Engineer: A glutamate on a loop of Enterococcus faecalis hemolysin sits among aromatic and basic side chains of this antibody Fv.

The target sequence is: SNADEVENLYTQVADNEYLVQGRMLIDEFNEVFETDLHMSDVDTMAGYLITALGTIPDEGEKPSFEVGNIKLTAEEMEGTRLLVLRVHFYDEE

The starting design is: VH: EVQLQQSGAELVKPGASVKLSCTASGFTITSVFTHWVKQRPEKGLEWIGRINPSKGEAKYDPKFQDKATITADTSSNTAYLQLSSLTSEDTAVYYCAGYRYPRLPYWGQGTTLTVSS VL: DIQMTQSPASLSASVGETVTITCRASGNIIDRLAWYQQKQGKSPQLLVYNANWLADGVPSRFSGSGSGTQYSLKINSLQPEDFGSYYCQHRGPSGRTFGGGTKLEIK

Structure prediction before any mutation:
Amino acid sequence: SNADEVENLYTQVADNEYLVQGRMLIDEFNEVFETDLHMSDVDTMAGYLITALGTIPDEGEKPSFEVGNIKLTAEEMEGTRLLVLRVHFYDEE
Amino acid sequence: EVQLQQSGAELVKPGASVKLSCTASGFTITSVFTHWVKQRPEKGLEWIGRINPSKGEAKYDPKFQDKATITADTSSNTAYLQLSSLTSEDTAVYYCAGYRYPRLPYWGQGTTLTVSS
Amino acid sequence: DIQMTQSPASLSASVGETVTITCRASGNIIDRLAWYQQKQGKSPQLLVYNANWLADGVPSRFSGSGSGTQYSLKINSLQPEDFGSYYCQHRGPSGRTFGGGTKLEIK
Repeated sequence: SNADEVENLYTQVADNEYLVQGRMLIDEFNEVFETDLHMSDVDTMAGYLITALGTIPDEGEKPSFEVGNIKLTAEEMEGTRLLVLRVHFYDEE
Repeated sequence: EVQLQQSGAELVKPGASVKLSCTASGFTITSVFTHWVKQRPEKGLEWIGRINPSKGEAKYDPKFQDKATITADTSSNTAYLQLSSLTSEDTAVYYCAGYRYPRLPYWGQGTTLTVSS
Repeated sequence: DIQMTQSPASLSASVGETVTITCRASGNIIDRLAWYQQKQGKSPQLLVYNANWLADGVPSRFSGSGSGTQYSLKINSLQPEDFGSYYCQHRGPSGRTFGGGTKLEIK
């Protein structure tokens, strides 16, 4: 078991903004940020965004997808693999 | 205005069950996870668990697994904490808290539960 | 299973002084730590999240620091309204764990 393993899956870069590893599970993202993202047959945040975009971005192309109060941006690609997402939270009153 | 309003103080006998409520106003409970926290006199804060109201899924600290049941009713915009088989160790103030990033967490005012024969 | 050890358990200080409260984790928690203030008879209030980010509306005399297993809350230029109890909290994958708390008394 990996009970003592520590993974650095996200980093806060501004008050409302994070860099998130593509391998972060959707369930882990939901636990950390207390959100409720769901997508059938997709387990990771990289998979979530790629599926939501409907295409695999070229390197340097940084398309975004908005869901609820969250903006997800394909921040860093390695080939066809999405390594890092930029996550921005909007305040809704 | 955004707030969480908790049910009033309870005085109950050992062995009974109690259901404490936490009602959201100014927002919908499905927009947050609702957490429950216990605080006994002269003791610190203890996390009981939390619920994702949109999925109805709850997670608990192991020491509360057989004591607490956390539920939510989206039609009444209310989360609940049910405590079973009450003993004097359950005498405490119970807080609910809701988080919606990036806003500050919202806390209820606390409900005092007294378990006494 | 991460244990959180908070010290000191109680602390007395004068208005205008600087105080530091510490929290030690039994393993690396990579800044997944919050600090809360609780005044007598009131619910807890978030001060710091992710180890060193101030929550909205919290005065700048509060600051969080640390990494790995050791974290601190510093209160510069202590004010009369700062008395109360302070708690650290680890937010881990299996749940949340509070430290034992620190009671801050203002002389």

What surrounds that glutamate?

Analyst: All structures and outcomes here are computed, not measured. Numbering runs sequentially along each chain; binder residues carry VH or VL, and the rest are the target's. The glutamate, E34, lies against VH F33 and VH Y99, hydrogen-bonds to VH H35, and forms salt bridges with VL R91 and VL R96.

Engineer: What does VH F33Y do in CDR-H1?

Analyst: Predicted affinity is essentially unchanged. The ring still rests on E34, and a new hydrogen bond to the T35 backbone brings no evident gain. The baseline stays.

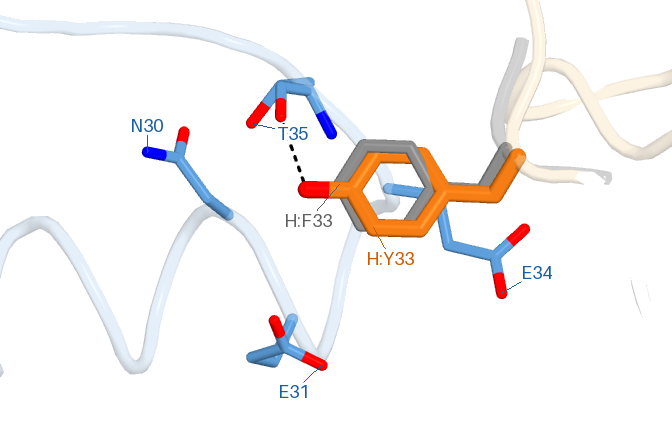
VH F33Y near target E34 and T35, with the old side chain gray, the new one orange and target residues blue. Only one of the repeated predictions is pictured each time, with dashes for its possible hydrogen bonds; the text follows the consensus of the predictions, so the two can differ.

Engineer: And VL P93L, in CDR-L3?

Analyst: It is expected to help, and becomes the baseline. Proline only grazes E31, whereas leucine lies against E28, probably covering more of that helix.

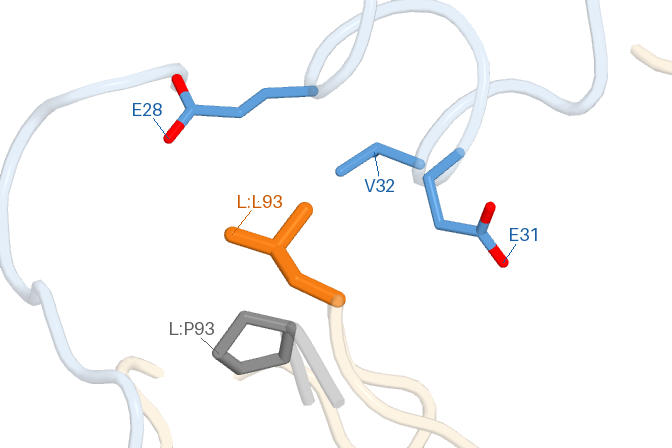
VL P93L with target E28, E31 and V32.

Engineer: What about VH F33W?

Analyst: This variant is expected to be a much stronger binder, so it is carried forward. Phenylalanine touches just E34; tryptophan spreads across N30, E31 and E34 and hydrogen-bonds to the backbone of E34 and T35. Since tyrosine also bonds to T35, the wider reach probably matters more than that bond alone.

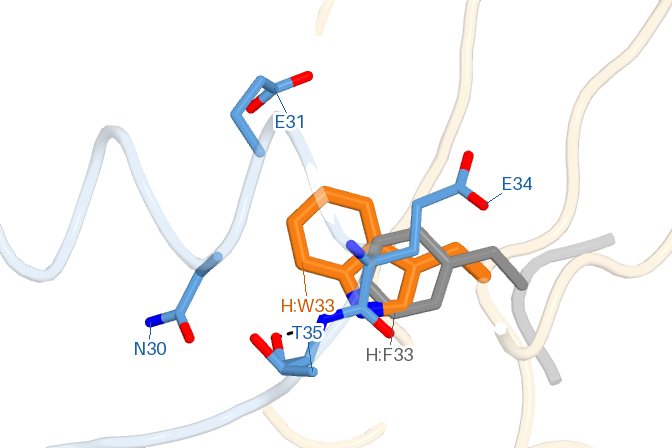
VH F33W with target N30, E31, E34 and T35.

Engineer: How does VH Y101N fare in CDR-H3?

Analyst: The modelled interaction gets weaker, so tyrosine stays. It lies against N16, Y18 and F89 and hydrogen-bonds to N16, Y18 and N69. Asparagine merely brushes D91, apparently too small to fill that partly aromatic patch.

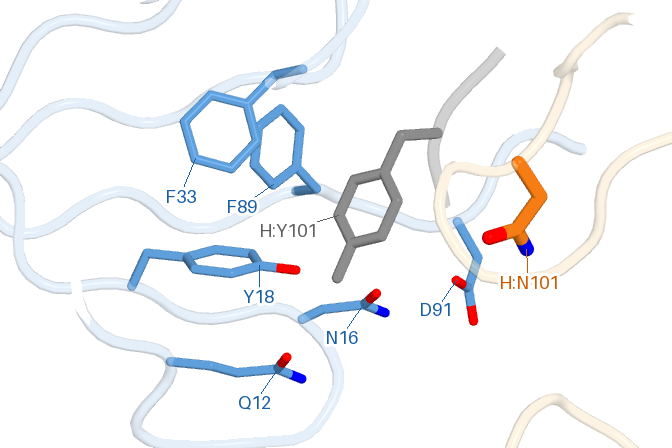
VH Y101N with target N16, Y18, F89 and D91.

Engineer: And its neighbours together, VH P102Q/R103K?

Analyst: Predicted affinity is higher, and both substitutions join the baseline. Previously the proline rests on N16, F89 and Y90, and the arginine skims D91, E92 and E93. Now the pose shifts. Glutamine hydrogen-bonds to Y10 and Y18 and nestles against Y18, V32 and F33, while its backbone bonds to E34. Lysine forms a salt bridge with D15 and a hydrogen bond with N16. VH Y101 also gains backbone bonds to F33 and E34. This variant cannot divide the credit between the substitutions.

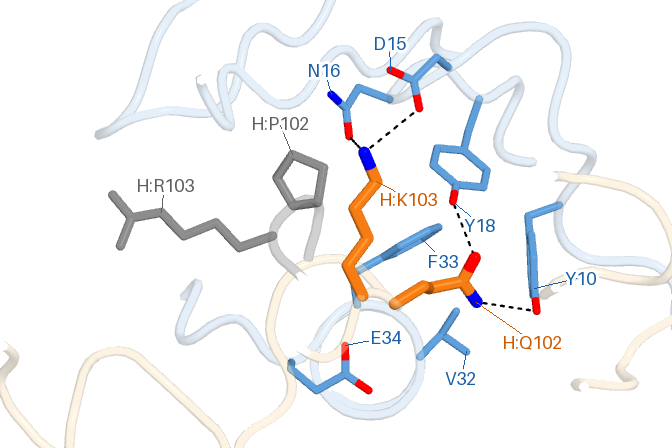
VH P102Q/R103K, the old binder laid onto the new pose, with target Y10, D15, N16, Y18, F33 and E34.

Engineer: What happens with VH K103Y?

Analyst: It is expected to hurt badly, and lysine is kept. Tyrosine finds no lasting contact, the bonds to D15 and N16 vanish, and the pose moves. A positive charge beside D15 may help hold this loop in place.

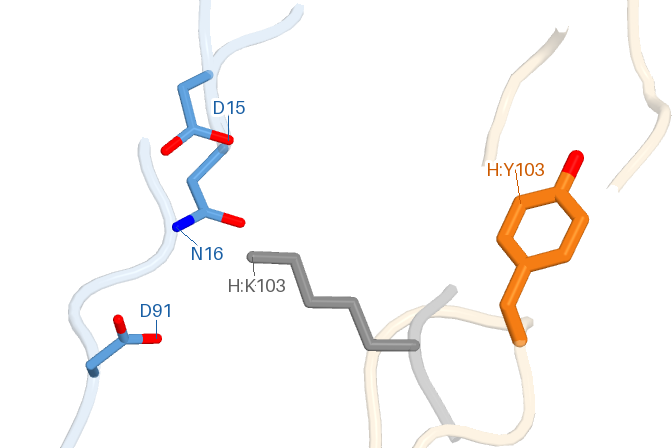
VH K103Y with target D15, N16 and D91.

Engineer: What about VH W33R?

Analyst: Predicted affinity holds about level, so tryptophan remains. Arginine gives up the E31 contact but still lies along E34, bonds to the backbone of N30 and T35, and adds a salt bridge with D36. Both residues reach N30 as well as T35, suggesting that different chemistries with enough reach can serve here.

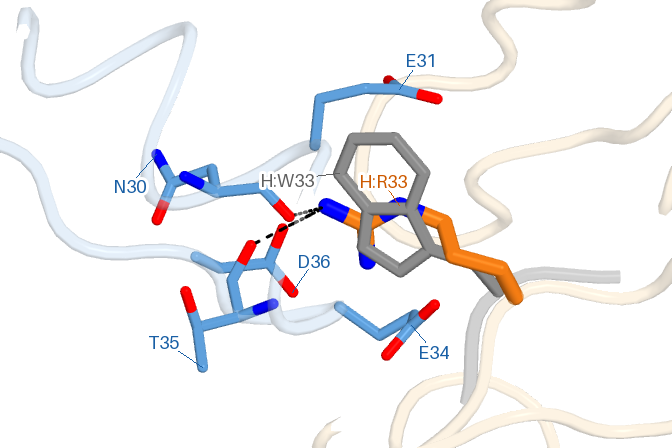
VH W33R with target N30, E34, T35 and D36.

Engineer: And VH Y101E?

Analyst: The variant is expected to be a far weaker binder and is dropped. Tyrosine rests on T35 and F89, with backbone bonds to F33 and E34. With glutamate, the complex has no reliable placement, so its contacts are unknown. Losing the ring and adding negative charge near an acidic surface are both plausible causes.

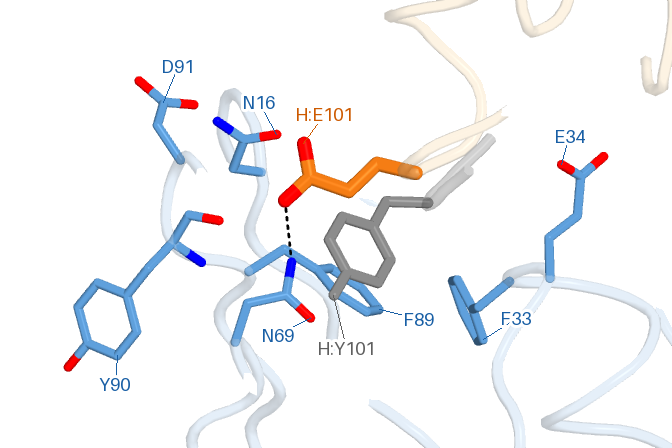
VH Y101E with target F33, E34, F89 and D91.

Engineer: How does VH Q102S compare?

Analyst: Predicted affinity is much lower, so glutamine stays. Serine makes a backbone bond with F33 but loses the hydrogen bonds to Y10 and Y18 and the snug fit against Y18, V32 and F33. It is polar too, but seems too short to reach those tyrosines.

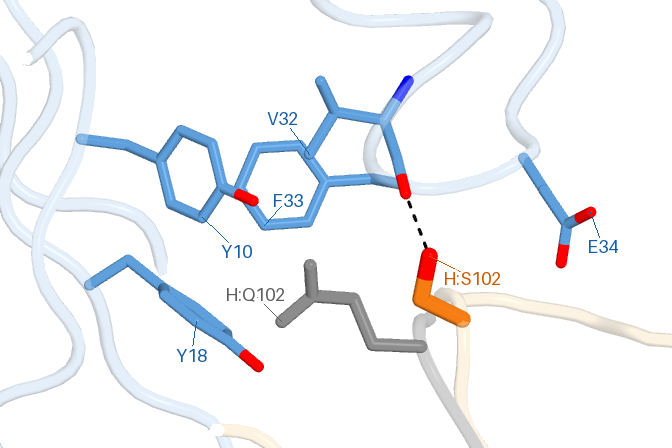
VH Q102S with target Y10, Y18, V32 and F33.

Engineer: What does VH T30E do in CDR-H1?

Analyst: It is expected to make little difference, and is not kept. Neither threonine nor glutamate has a persistent contact with the target.

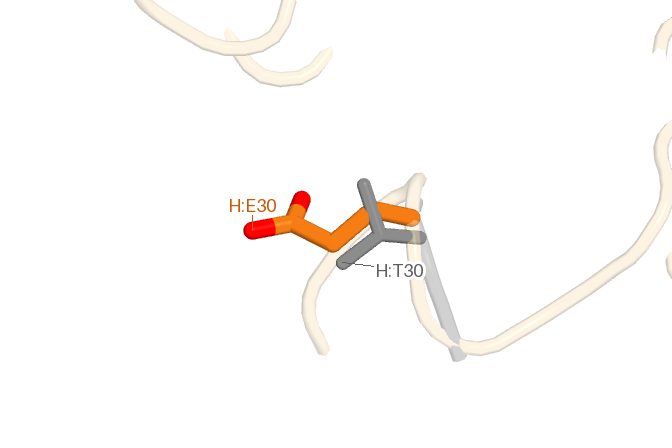
VH T30E, with no target residue close enough to be drawn.

Engineer: What about VH Y101L with VL R32L, in CDR-L1?

Analyst: The modelled interaction gets much weaker, and neither is adopted. In a shifted pose, VH L101 touches F89 and D91 but lacks tyrosine's backbone bonds to F33 and E34. VL L32 still leans on Y10, but cannot make arginine's hydrogen bonds to N8 and Y10. Either loss could be responsible.

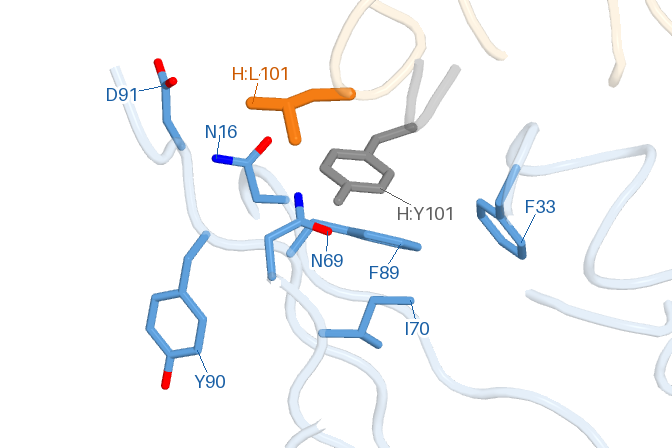
VH Y101L with target F33, I70, F89 and D91.

Engineer: And VL D56P, in CDR-L2?

Analyst: Predicted affinity hardly moves, leaving the baseline as it is. Aspartate sits near the similarly charged D15, while proline makes no regular contact. Any repulsion there seems minor.

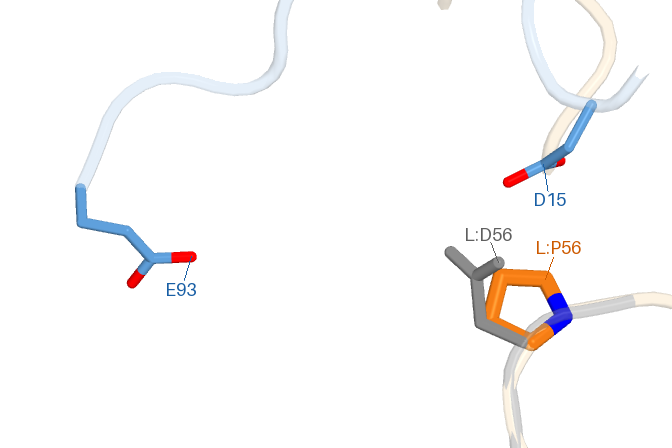
VL D56P with target D15 and E93.

Engineer: How about VH Y99F, in CDR-H3?

Analyst: The modelled interaction is about as strong, and tyrosine is retained. Either ring rests against E34, so the hydroxyl appears dispensable.

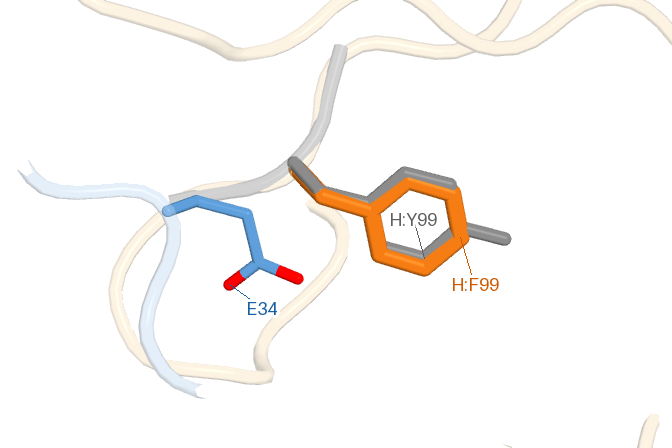
VH Y99F beside target E34.

Engineer: What comes of VH K103V with VL L93I?

Analyst: Together they are expected to hurt greatly, and both are discarded. Valine loses lysine's bonds to D15 and N16, only brushing N16. As the pose shifts, isoleucine meets A3, V6 and E31 and makes a backbone bond to E7, where leucine covers E28 and E31. VH Q102 also loses its bond to Y10. Losing lysine is a likely cause, given VH K103Y, but isoleucine's share is unknown.

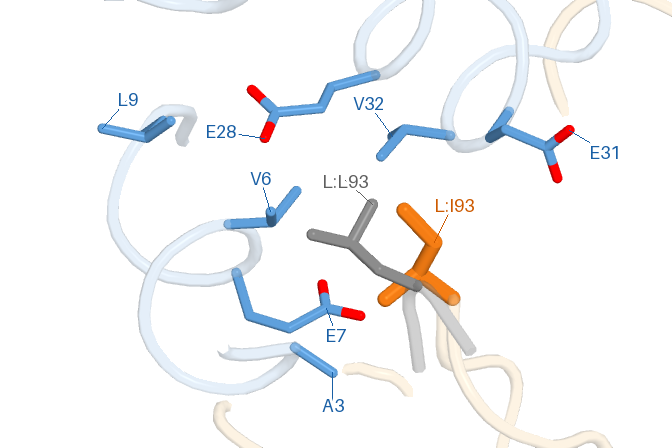
VL L93I with target A3, V6, E7, E28 and E31.

Engineer: And VH S54H, in CDR-H2?

Analyst: It is expected neither to help nor to hurt, so serine stays. Both hydrogen-bond to D36, and histidine's extra contact with that residue brings no apparent benefit.

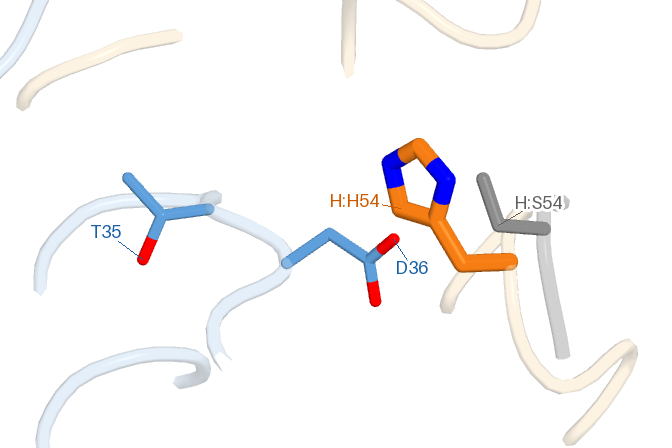
VH S54H with target T35 and D36.

Engineer: What about VH R50K in the same loop?

Analyst: Predicted affinity is similar, and arginine remains. Lysine preserves the salt bridge with E31, suggesting either positive side chain will do.

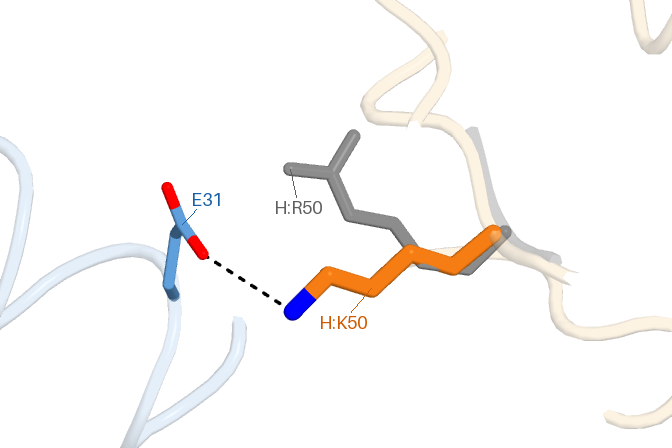
VH R50K beside target E31.

Engineer: How does VH T30S/Y99D fare?

Analyst: This variant is expected to be a weaker binder, so the baseline stands. VH position 30 stays clear of the target either way. Aspartate still touches E34, but puts a negative charge where the ring was, and VH Y101 loses its backbone bond to E34. Repulsion is the likely explanation, though neither substitution is isolated.

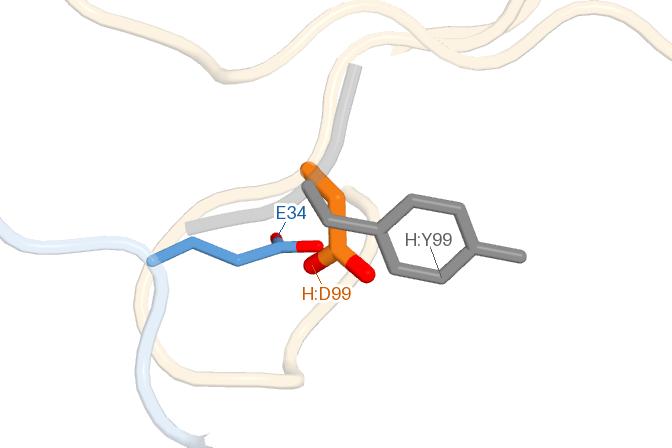
VH Y99D beside target E34.

Engineer: And VH Q102V/K103P?

Analyst: Predicted affinity falls sharply, and the pair is not kept. Valine just grazes N16, and proline Y18. Glutamine's bonds to Y10 and Y18 disappear, along with lysine's to D15 and N16. Short nonpolar side chains cannot supply these bonds, which fits the losses from single substitutions at both positions.

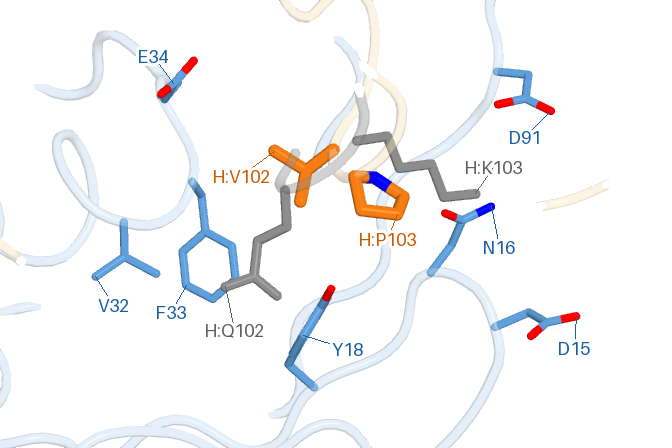
VH Q102V/K103P with target D15, N16, Y18 and F33.

Engineer: Which design comes out best overall?

Analyst: The one with VH F33W/P102Q/R103K and VL P93L. It is expected to be a much stronger binder than the starting design, and its interface is modelled with confidence.

Its sequence is: VH: EVQLQQSGAELVKPGASVKLSCTASGFTITSVWTHWVKQRPEKGLEWIGRINPSKGEAKYDPKFQDKATITADTSSNTAYLQLSSLTSEDTAVYYCAGYRYQKLPYWGQGTTLTVSS VL: DIQMTQSPASLSASVGETVTITCRASGNIIDRLAWYQQKQGKSPQLLVYNANWLADGVPSRFSGSGSGTQYSLKINSLQPEDFGSYYCQHRGLSGRTFGGGTKLEIK

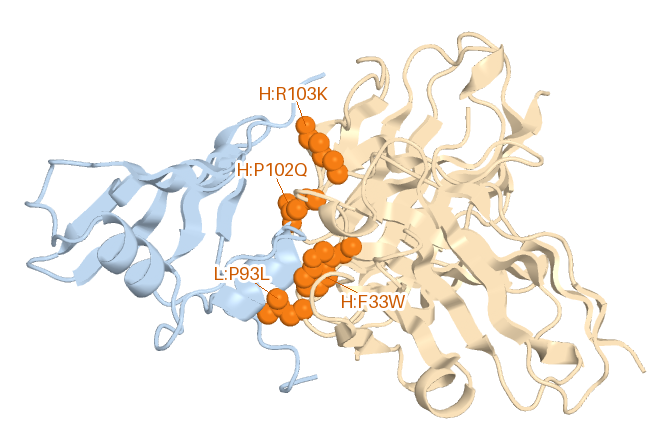
The final complex, with the target pale blue, the binder pale orange and side chains that differ from the start as orange spheres.

Engineer: So what does this target want from a binder?

Analyst: The predictions favor a CDR-H3 with tyrosine at VH 101 against T35 and F89, glutamine at VH 102 reaching Y10 and Y18, and lysine at VH 103 pairing with D15. They favor a far-reaching tryptophan or arginine at VH 33, spanning N30 to T35, and leucine over proline at VL 93, against the helix. Either ring tried at VH 99 suits E34, and either positive residue at VH 50 suits E31. VL R32 bonds to N8 and Y10, though its own contribution is untested. VH 30, VH 54 and VL 56 tolerate the substitutions tried. The predictions argue against shrinking VH 101 or VH 102, removing the charge at VH 103, and placing acidic residues at VH 101 or, probably, VH 99, close to E34.